Client: The target is a heme-binding protein from Actinomycetes: MTQQQPFTVIRIYPDFELRHYPKYVLVQAAIESNFATGANLGFRPLFRFITGDNATSTKYSMTAPVIQEEKGATSQVVSFVLPDGVDEATVPLPRDGTVTITRVAPHEAAVQAFSGGWKEKRVRERASRLLIAVRREGLSPRGTPYFARFDPPWKPGFLKHNEVLVRLDSTE

The starting binder is a nanobody: QVQLVESGGGLVQPGGRLRLSCAASGFDFSTALMQWYRQSPGTERELVAAIFSYSDYADYGDSVKGRFTISRDNAKTTVYLEMNSLKPEDTATYYCSAMTPRDDYWGRGTQVTVSS

Predicted structure:
Amino acid sequence: MTQQQPFTVIRIYPDFELRHYPKYVLVQAAIESNFATGANLGFRPLFRFITGDNATSTKYSMTAPVIQEEKGATSQVVSFVLPDGVDEATVPLPRDGTVTITRVAPHEAAVQAFSGGWKEKRVRERASRLLIAVRREGLSPRGTPYFARFDPPWKPGFLKHNEVLVRLDSTE
Amino acid sequence: QVQLVESGGGLVQPGGRLRLSCAASGFDFSTALMQWYRQSPGTERELVAAIFSYSDYADYGDSVKGRFTISRDNAKTTVYLEMNSLKPEDTATYYCSAMTPRDDYWGRGTQVTVSS
Repeated sequence: MTQQQPFTVIRIYPDFELRHYPKYVLVQAAIESNFATGANLGFRPLFRFITGDNATSTKYSMTAPVIQEEKGATSQVVSFVLPDGVDEATVPLPRDGTVTITRVAPHEAAVQAFSGGWKEKRVRERASRLLIAVRREGLSPRGTPYFARFDPPWKPGFLKHNEVLVRLDSTE
Repeated sequence: QVQLVESGGGLVQPGGRLRLSCAASGFDFSTALMQWYRQSPGTERELVAAIFSYSDYADYGDSVKGRFTISRDNAKTTVYLEMNSLKPEDTATYYCSAMTPRDDYWGRGTQVTVSS
């Protein structure tokens, strides 16, 4: 079983789940593509990193989810989440210039699960619906929505378990 | 040159067992995600099991969980699939696959037939 990114559920709303995410480290690949193809193109550079293509030849286990964020119409960032318990200070520099390491502070997020394809129109619709739902509940989104795939591309049901997420400003 | 050579297939009765082997060469085995897939005529290729060379991570397709075990011998650069409690539905060509930093590679496959 693939390790999953840890979180705790704070509250369940009608249209989304409010979660707390403890700190984590992302390995990110910047990809020039549309949203639908970004995860496939980003997978190989990230796989290289976790199998040792980095300054110390350190290897990491594969985890879930794989995160994708749209930076523009043809610009995507695809991320692996490093395993829980990895010492942030020991994470080596990538060798691939398209790969970066991002340390994420603890945060809250609104999350909505979905299944099905990642076509551009569907992605925008889900992001918009989540933002509307979050604001209707009086919460304040921080930044733009991002997406998570929980099934790796080689596993049956690849498109069955997905999430759309948005980080929130601290309440109170 | 990358080579993945499957062996151990054959004809077996329902409830029987088989052990498949995949001898790998031509790439750095320590960086690979090694996999077994299967395919019956007229169907899509289905993941059976996957294992990393450097961790205890192993994953299985839902239809084979509890019956099949993937393992590896890093010194021999070989991956195994232990198949127990075989059913007629397990009849397929079984393929070894390597996902590596450079590319994905496939073996030629070995036939497993489960029949009375």

Where do they meet?

Consultant: The binder's CDR3 lies against a target helix bearing Phe43, Arg44, Phe47 and Arg48. CDR2 reaches the target's Lys59 to Met62 loop and N-terminus, while binder Leu33, Leu47 and Met99 touch target Trp154. Numbering is sequential along each chain. All structures and binding effects here are computational predictions, not measurements.

Client: What's the verdict on the first trial, L33S, F52Y and Y54E?

Consultant: Unfavourable, with weaker predicted binding. Binder Leu33 and Phe52 originally cover target Phe47, and binder Tyr54 hydrogen-bonds to the backbone of target Tyr60. The variant has no reliable pose, but making all three more polar plausibly costs hydrophobic packing. The starting design remains the template, our best so far.

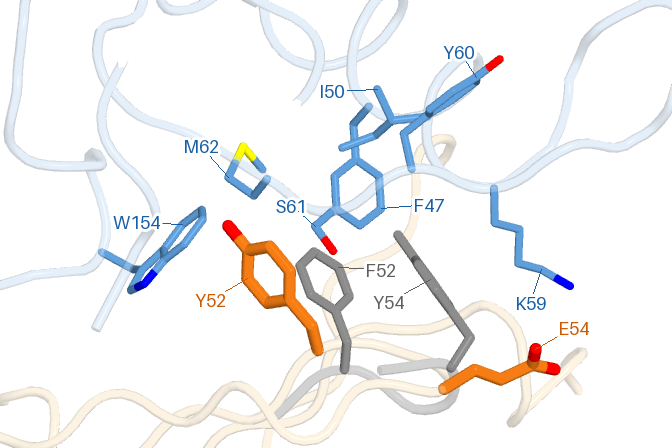
F52Y and Y54E overlaid on the earlier pose near target Phe47, Tyr60 and Met62, with old side chains gray, new ones orange and target residues blue. Each close-up shows one of several predicted models, with close polar atoms joined by dashes; the discussion ignores those that don't recur across predictions.

Client: True or false: Y57M with D103S would outperform the template.

Consultant: False, it is predicted to underperform. In the template, binder Tyr57 rests on target Thr2, and binder Asp103 grazes target Arg44. The variant cannot be placed confidently, so its contacts offer no explanation.

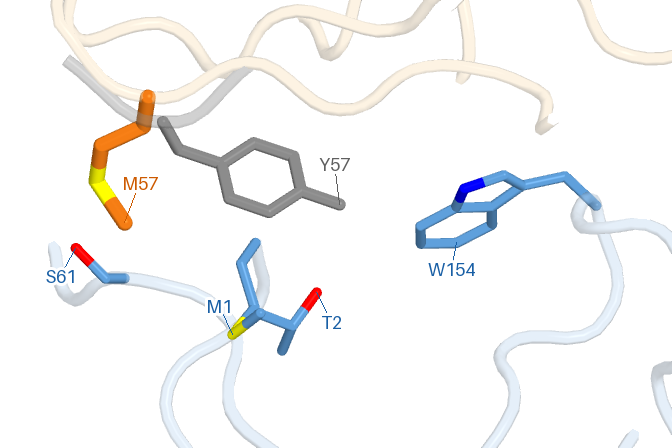
Y57M overlaid on the earlier pose, near target Met1, Thr2 and Trp154.

Client: Is it correct to say that S55P with T100S outperforms the template?

Consultant: Incorrect; it underperforms in the prediction. Binder Ser55 only brushes target Ser61, while binder Thr100 bonds through its backbone to target Arg44. Proline might distort CDR2, but the new pose is uncertain and either substitution could be responsible.

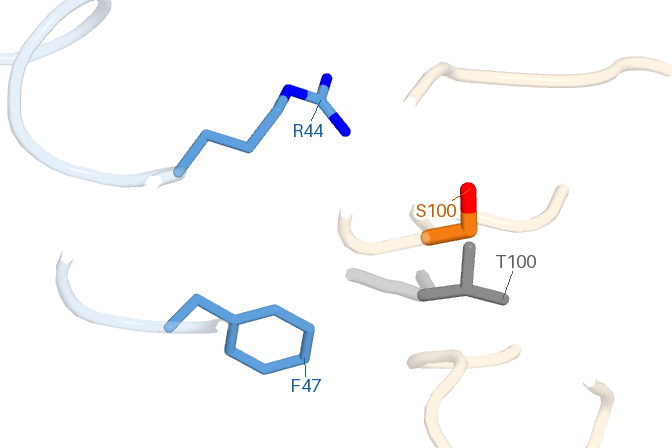
T100S beside target Arg44 and Phe47.

Client: Any binding benefit from T31S, S53T and S55Q?

Consultant: Yes, a predicted benefit, and all three enter the template. Binder positions 31 and 55 go from glancing contacts to hydrogen bonds: Ser31 with target Lys59, and Gln55 with the backbone of target Met62. The longer glutamine also lies against target Ser61. Binder position 53 has no lasting contact either way.

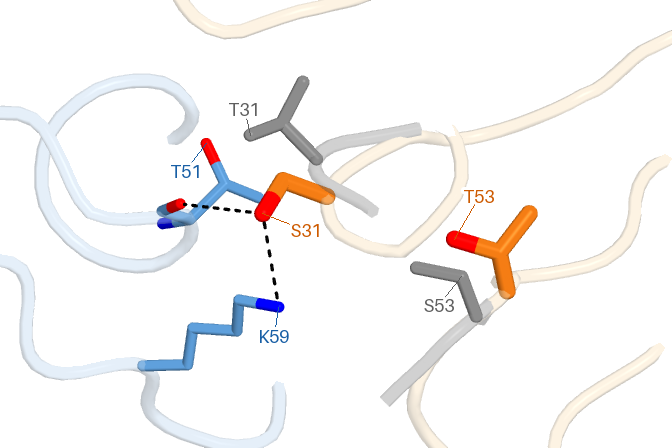
T31S and S53T with target Thr51 and Lys59.

Client: What's the verdict on F52Y alone?

Consultant: Unfavourable, with much weaker predicted binding. Binder Phe52 sits among target Phe47, Met62 and Trp154, whereas the tyrosine variant finds no dependable pose. This hydrophobic patch probably has little room for an added hydroxyl, which is also costly to bury.

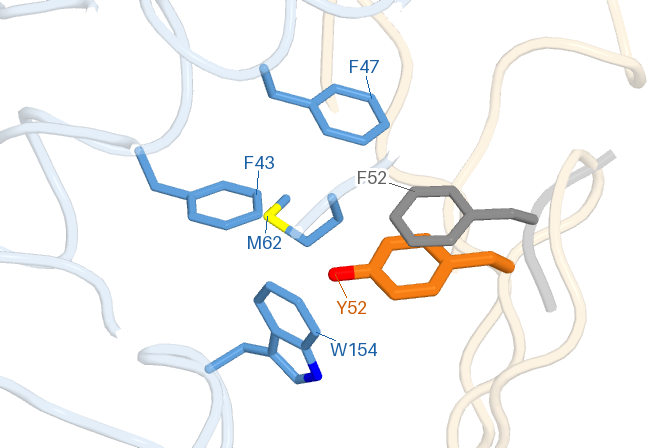
F52Y among target Phe43, Phe47, Met62 and Trp154.

Client: True or false: L33Y, Y54F and M99Q together would beat the template.

Consultant: False, weaker binding is expected. Binder position 33 keeps target Trp154 but loses Phe47, and position 54 shifts from target Thr51 to Phe47. Binder Gln99 only skims target Phe43 and Phe47, where methionine packs. A polar amide may suit those rings poorly, though this trial doesn't isolate it.

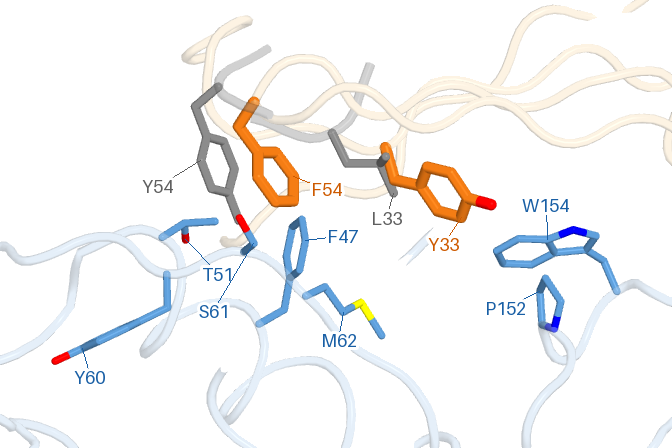
Y54F and L33Y near target Phe47, Thr51 and Trp154.

Client: Is it correct that D56W outperforms the template?

Consultant: Incorrect; its computed binding is far worse. Binder Asp56 hardly reaches target Met1, and the tryptophan variant has no trustworthy pose. So slight a contact doesn't explain so large a loss.

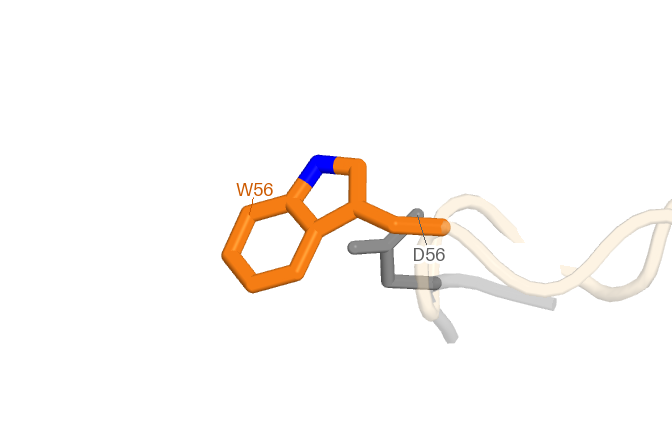
D56W overlaid on the earlier pose, with no target residue close enough to draw.

Client: Any binding benefit from F52I with P101Q?

Consultant: Yes, a large predicted benefit, and both join the template. Binder Ile52 keeps target Met62 but gives up the phenylalanine's contacts with Phe47 and Trp154. Binder Gln101 retains proline's backbone bond to target Arg48, packs against that arginine, and hydrogen-bonds to target Thr51, which proline merely touches. That polar contact may help, but the two substitutions aren't separated.

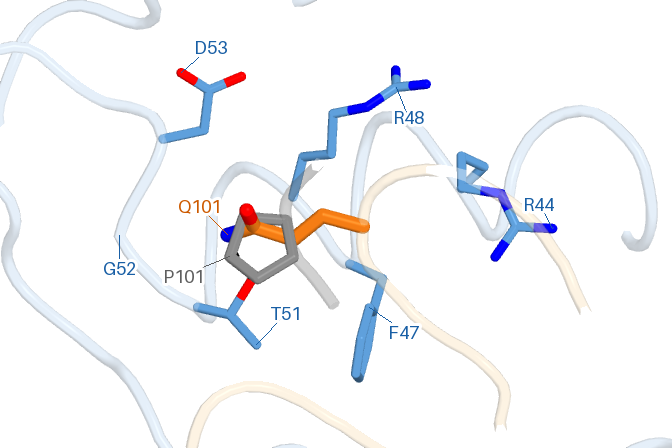
P101Q beside target Arg44, Phe47, Arg48 and Thr51.

Client: What's the verdict on S31Y?

Consultant: Unfavourable, with far weaker modelled binding. Binder Tyr31 still touches target Thr51 and Lys59, but loses serine's hydrogen bond to that lysine. Neighbouring binder Ser30 loses its bonds to it too, suggesting that the bulky ring disrupts a small polar network.

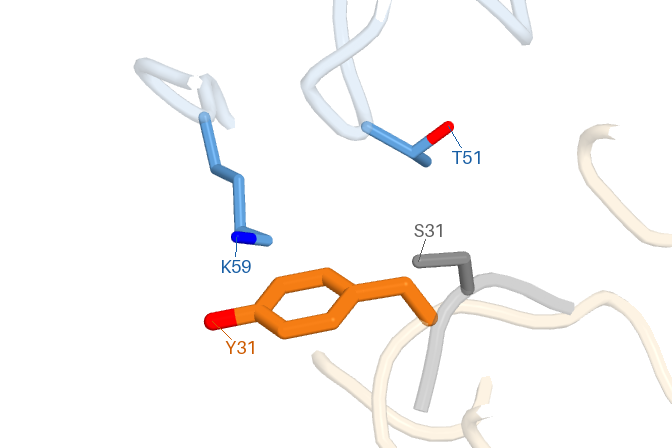
S31Y beside target Thr51 and Lys59.

Client: True or false: T100Y with D104N would outperform the template.

Consultant: False, it is predicted to fall far short. Binder Tyr100 loses threonine's backbone bond to target Arg44, and neutral Asn104 offers that arginine a hydrogen bond in place of aspartate's salt bridge. Binder Gln101 also lets go of target Arg48, so CDR3's hold on the helix appears to loosen.

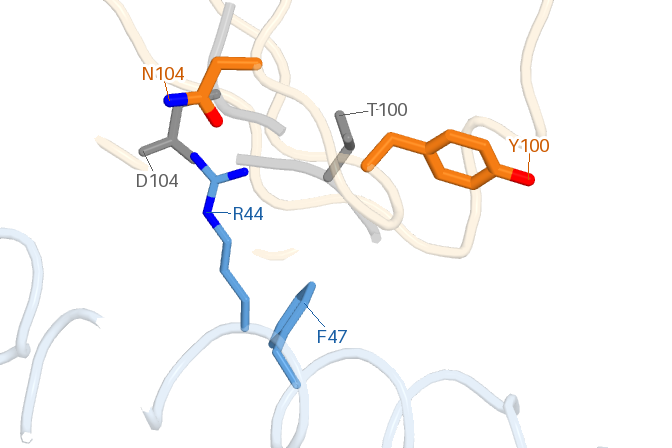
D104N and T100Y near target Arg44 and Phe47.

Client: Is it correct to say that L33I outperforms the template?

Consultant: Correct; it is predicted to bind better and becomes the template. Binder Leu33 at this stage touches only target Trp154, while isoleucine reaches Phe47 too. Binder Ile52 now meets that tryptophan, and binder Tyr37 bonds to its backbone. Branching closer to the main chain seems to fit better between the rings.

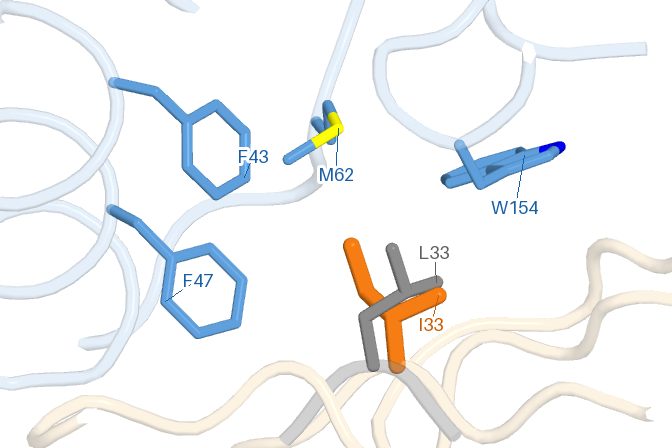
L33I among target Phe43, Phe47, Met62 and Trp154.

Client: Any binding benefit from S31N with I52L?

Consultant: None. The pair is a predicted liability. Binder Asn31 keeps serine's contacts with target Thr51 and Lys59, yet binder Ser30 loses its bonds to the lysine. Binder Leu52 holds target Trp154 but loses Met62. Either change in shape could account for the decline.

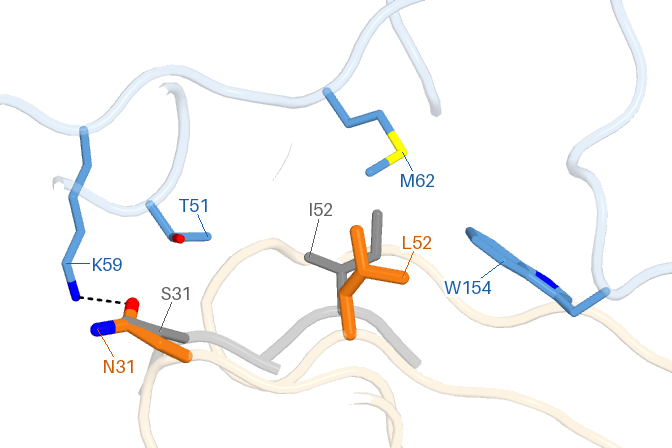
S31N and I52L with target Thr51, Lys59, Met62 and Trp154.

Client: What's the verdict on D59W with M99F?

Consultant: Neutral. Predicted binding is about the same, so the template stays. Binder position 59 trades a salt bridge with target Lys155 and a hydrogen bond to Trp154 for a bond to target Asp151 and packing against Asp151, Pro152 and Phe158. Binder position 99 keeps target Phe43 and exchanges Trp154 for Arg44 and Phe47. Gains and losses may cancel.

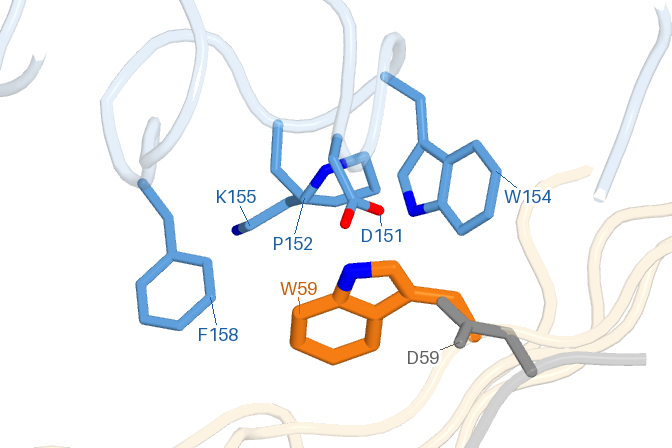
D59W near target Asp151, Pro152, Trp154, Lys155 and Phe158.

Client: True or false: Q55S would outperform the template.

Consultant: False, much weaker binding is predicted. Returning binder position 55 to serine removes the packing against target Ser61 and Met62 and the bond to the Met62 backbone. This trial isolates one of the earlier grouped substitutions, and suggests that glutamine's reach matters.

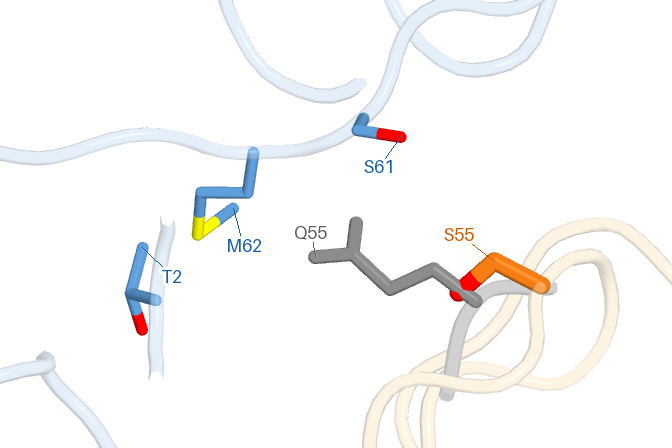
Q55S beside target Thr2, Ser61 and Met62.

Client: Is it correct that S31N, Y57S and D104G together outperform the template?

Consultant: Incorrect; the variant is predicted to do far worse. Binder Ser57 bonds to target Thr2 but lacks tyrosine's packing against Met1, Thr2 and Trp154. Binder Gly104 cannot form the salt bridge to target Arg44. Binder Asn31 again keeps serine's contacts while Ser30 loses its bonds to target Lys59. Any of these losses could contribute.

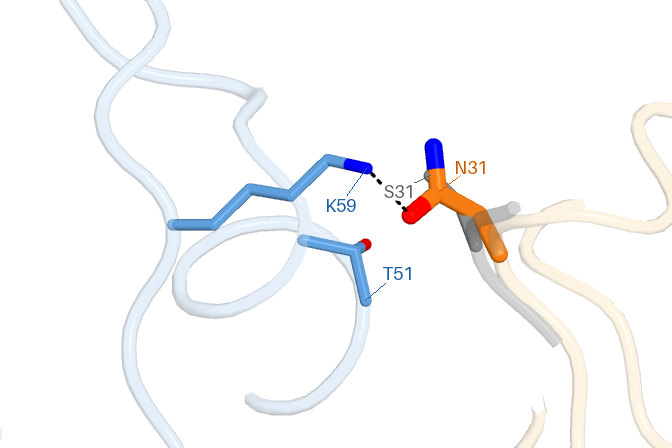
S31N beside target Thr51 and Lys59.

Client: Which design comes out best overall?

Consultant: The one carrying T31S, L33I, F52I, S53T, S55Q and P101Q. It has a confidently modelled interface and far better predicted binding than the start. Its sequence is: QVQLVESGGGLVQPGGRLRLSCAASGFDFSSAIMQWYRQSPGTERELVAAIITYQDYADYGDSVKGRFTISRDNAKTTVYLEMNSLKPEDTATYYCSAMTQRDDYWGRGTQVTVSS

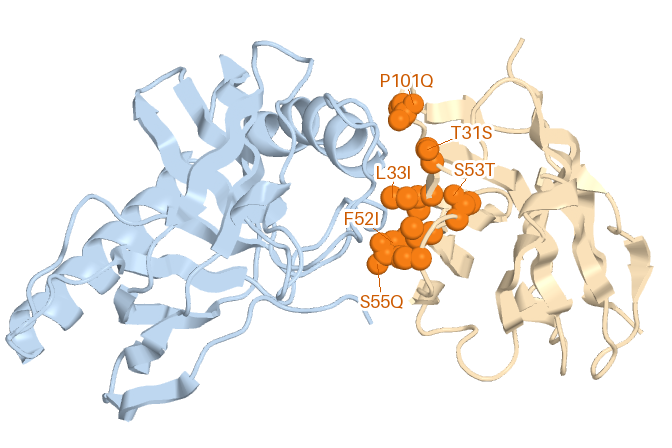
The final complex, with the target pale blue, the binder pale orange and side chains that differ from the start as orange spheres.

Client: What does this target want from a binder?

Consultant: The predictions favour a hydrophobic centre with well-placed polar contacts around it. Centrally, binder Ile33, Ile52 and Met99 cover target Phe43, Phe47, Met62 and Trp154, helped by binder Leu47 and Tyr57. Shape counts, since isoleucine beats its isomer leucine at 33.

Around the edge, they favour a small serine at binder position 31 for target Lys59, and a long, hydrogen-bonding glutamine at 55 for the target's Met62 backbone. Binder Gln101 serves target Arg48 and Thr51, and acidic binder Asp104 pairs with target Arg44, although the evidence for those two comes from combined substitutions.

They argue against tyrosine at binder positions 31 and 52, tryptophan at 56, and shortening Gln55 to serine. Less certainly, they discourage making the centre polar or removing the charge at 104. Large aromatics at 59 and 99 are tolerated together, but bring no predicted gain.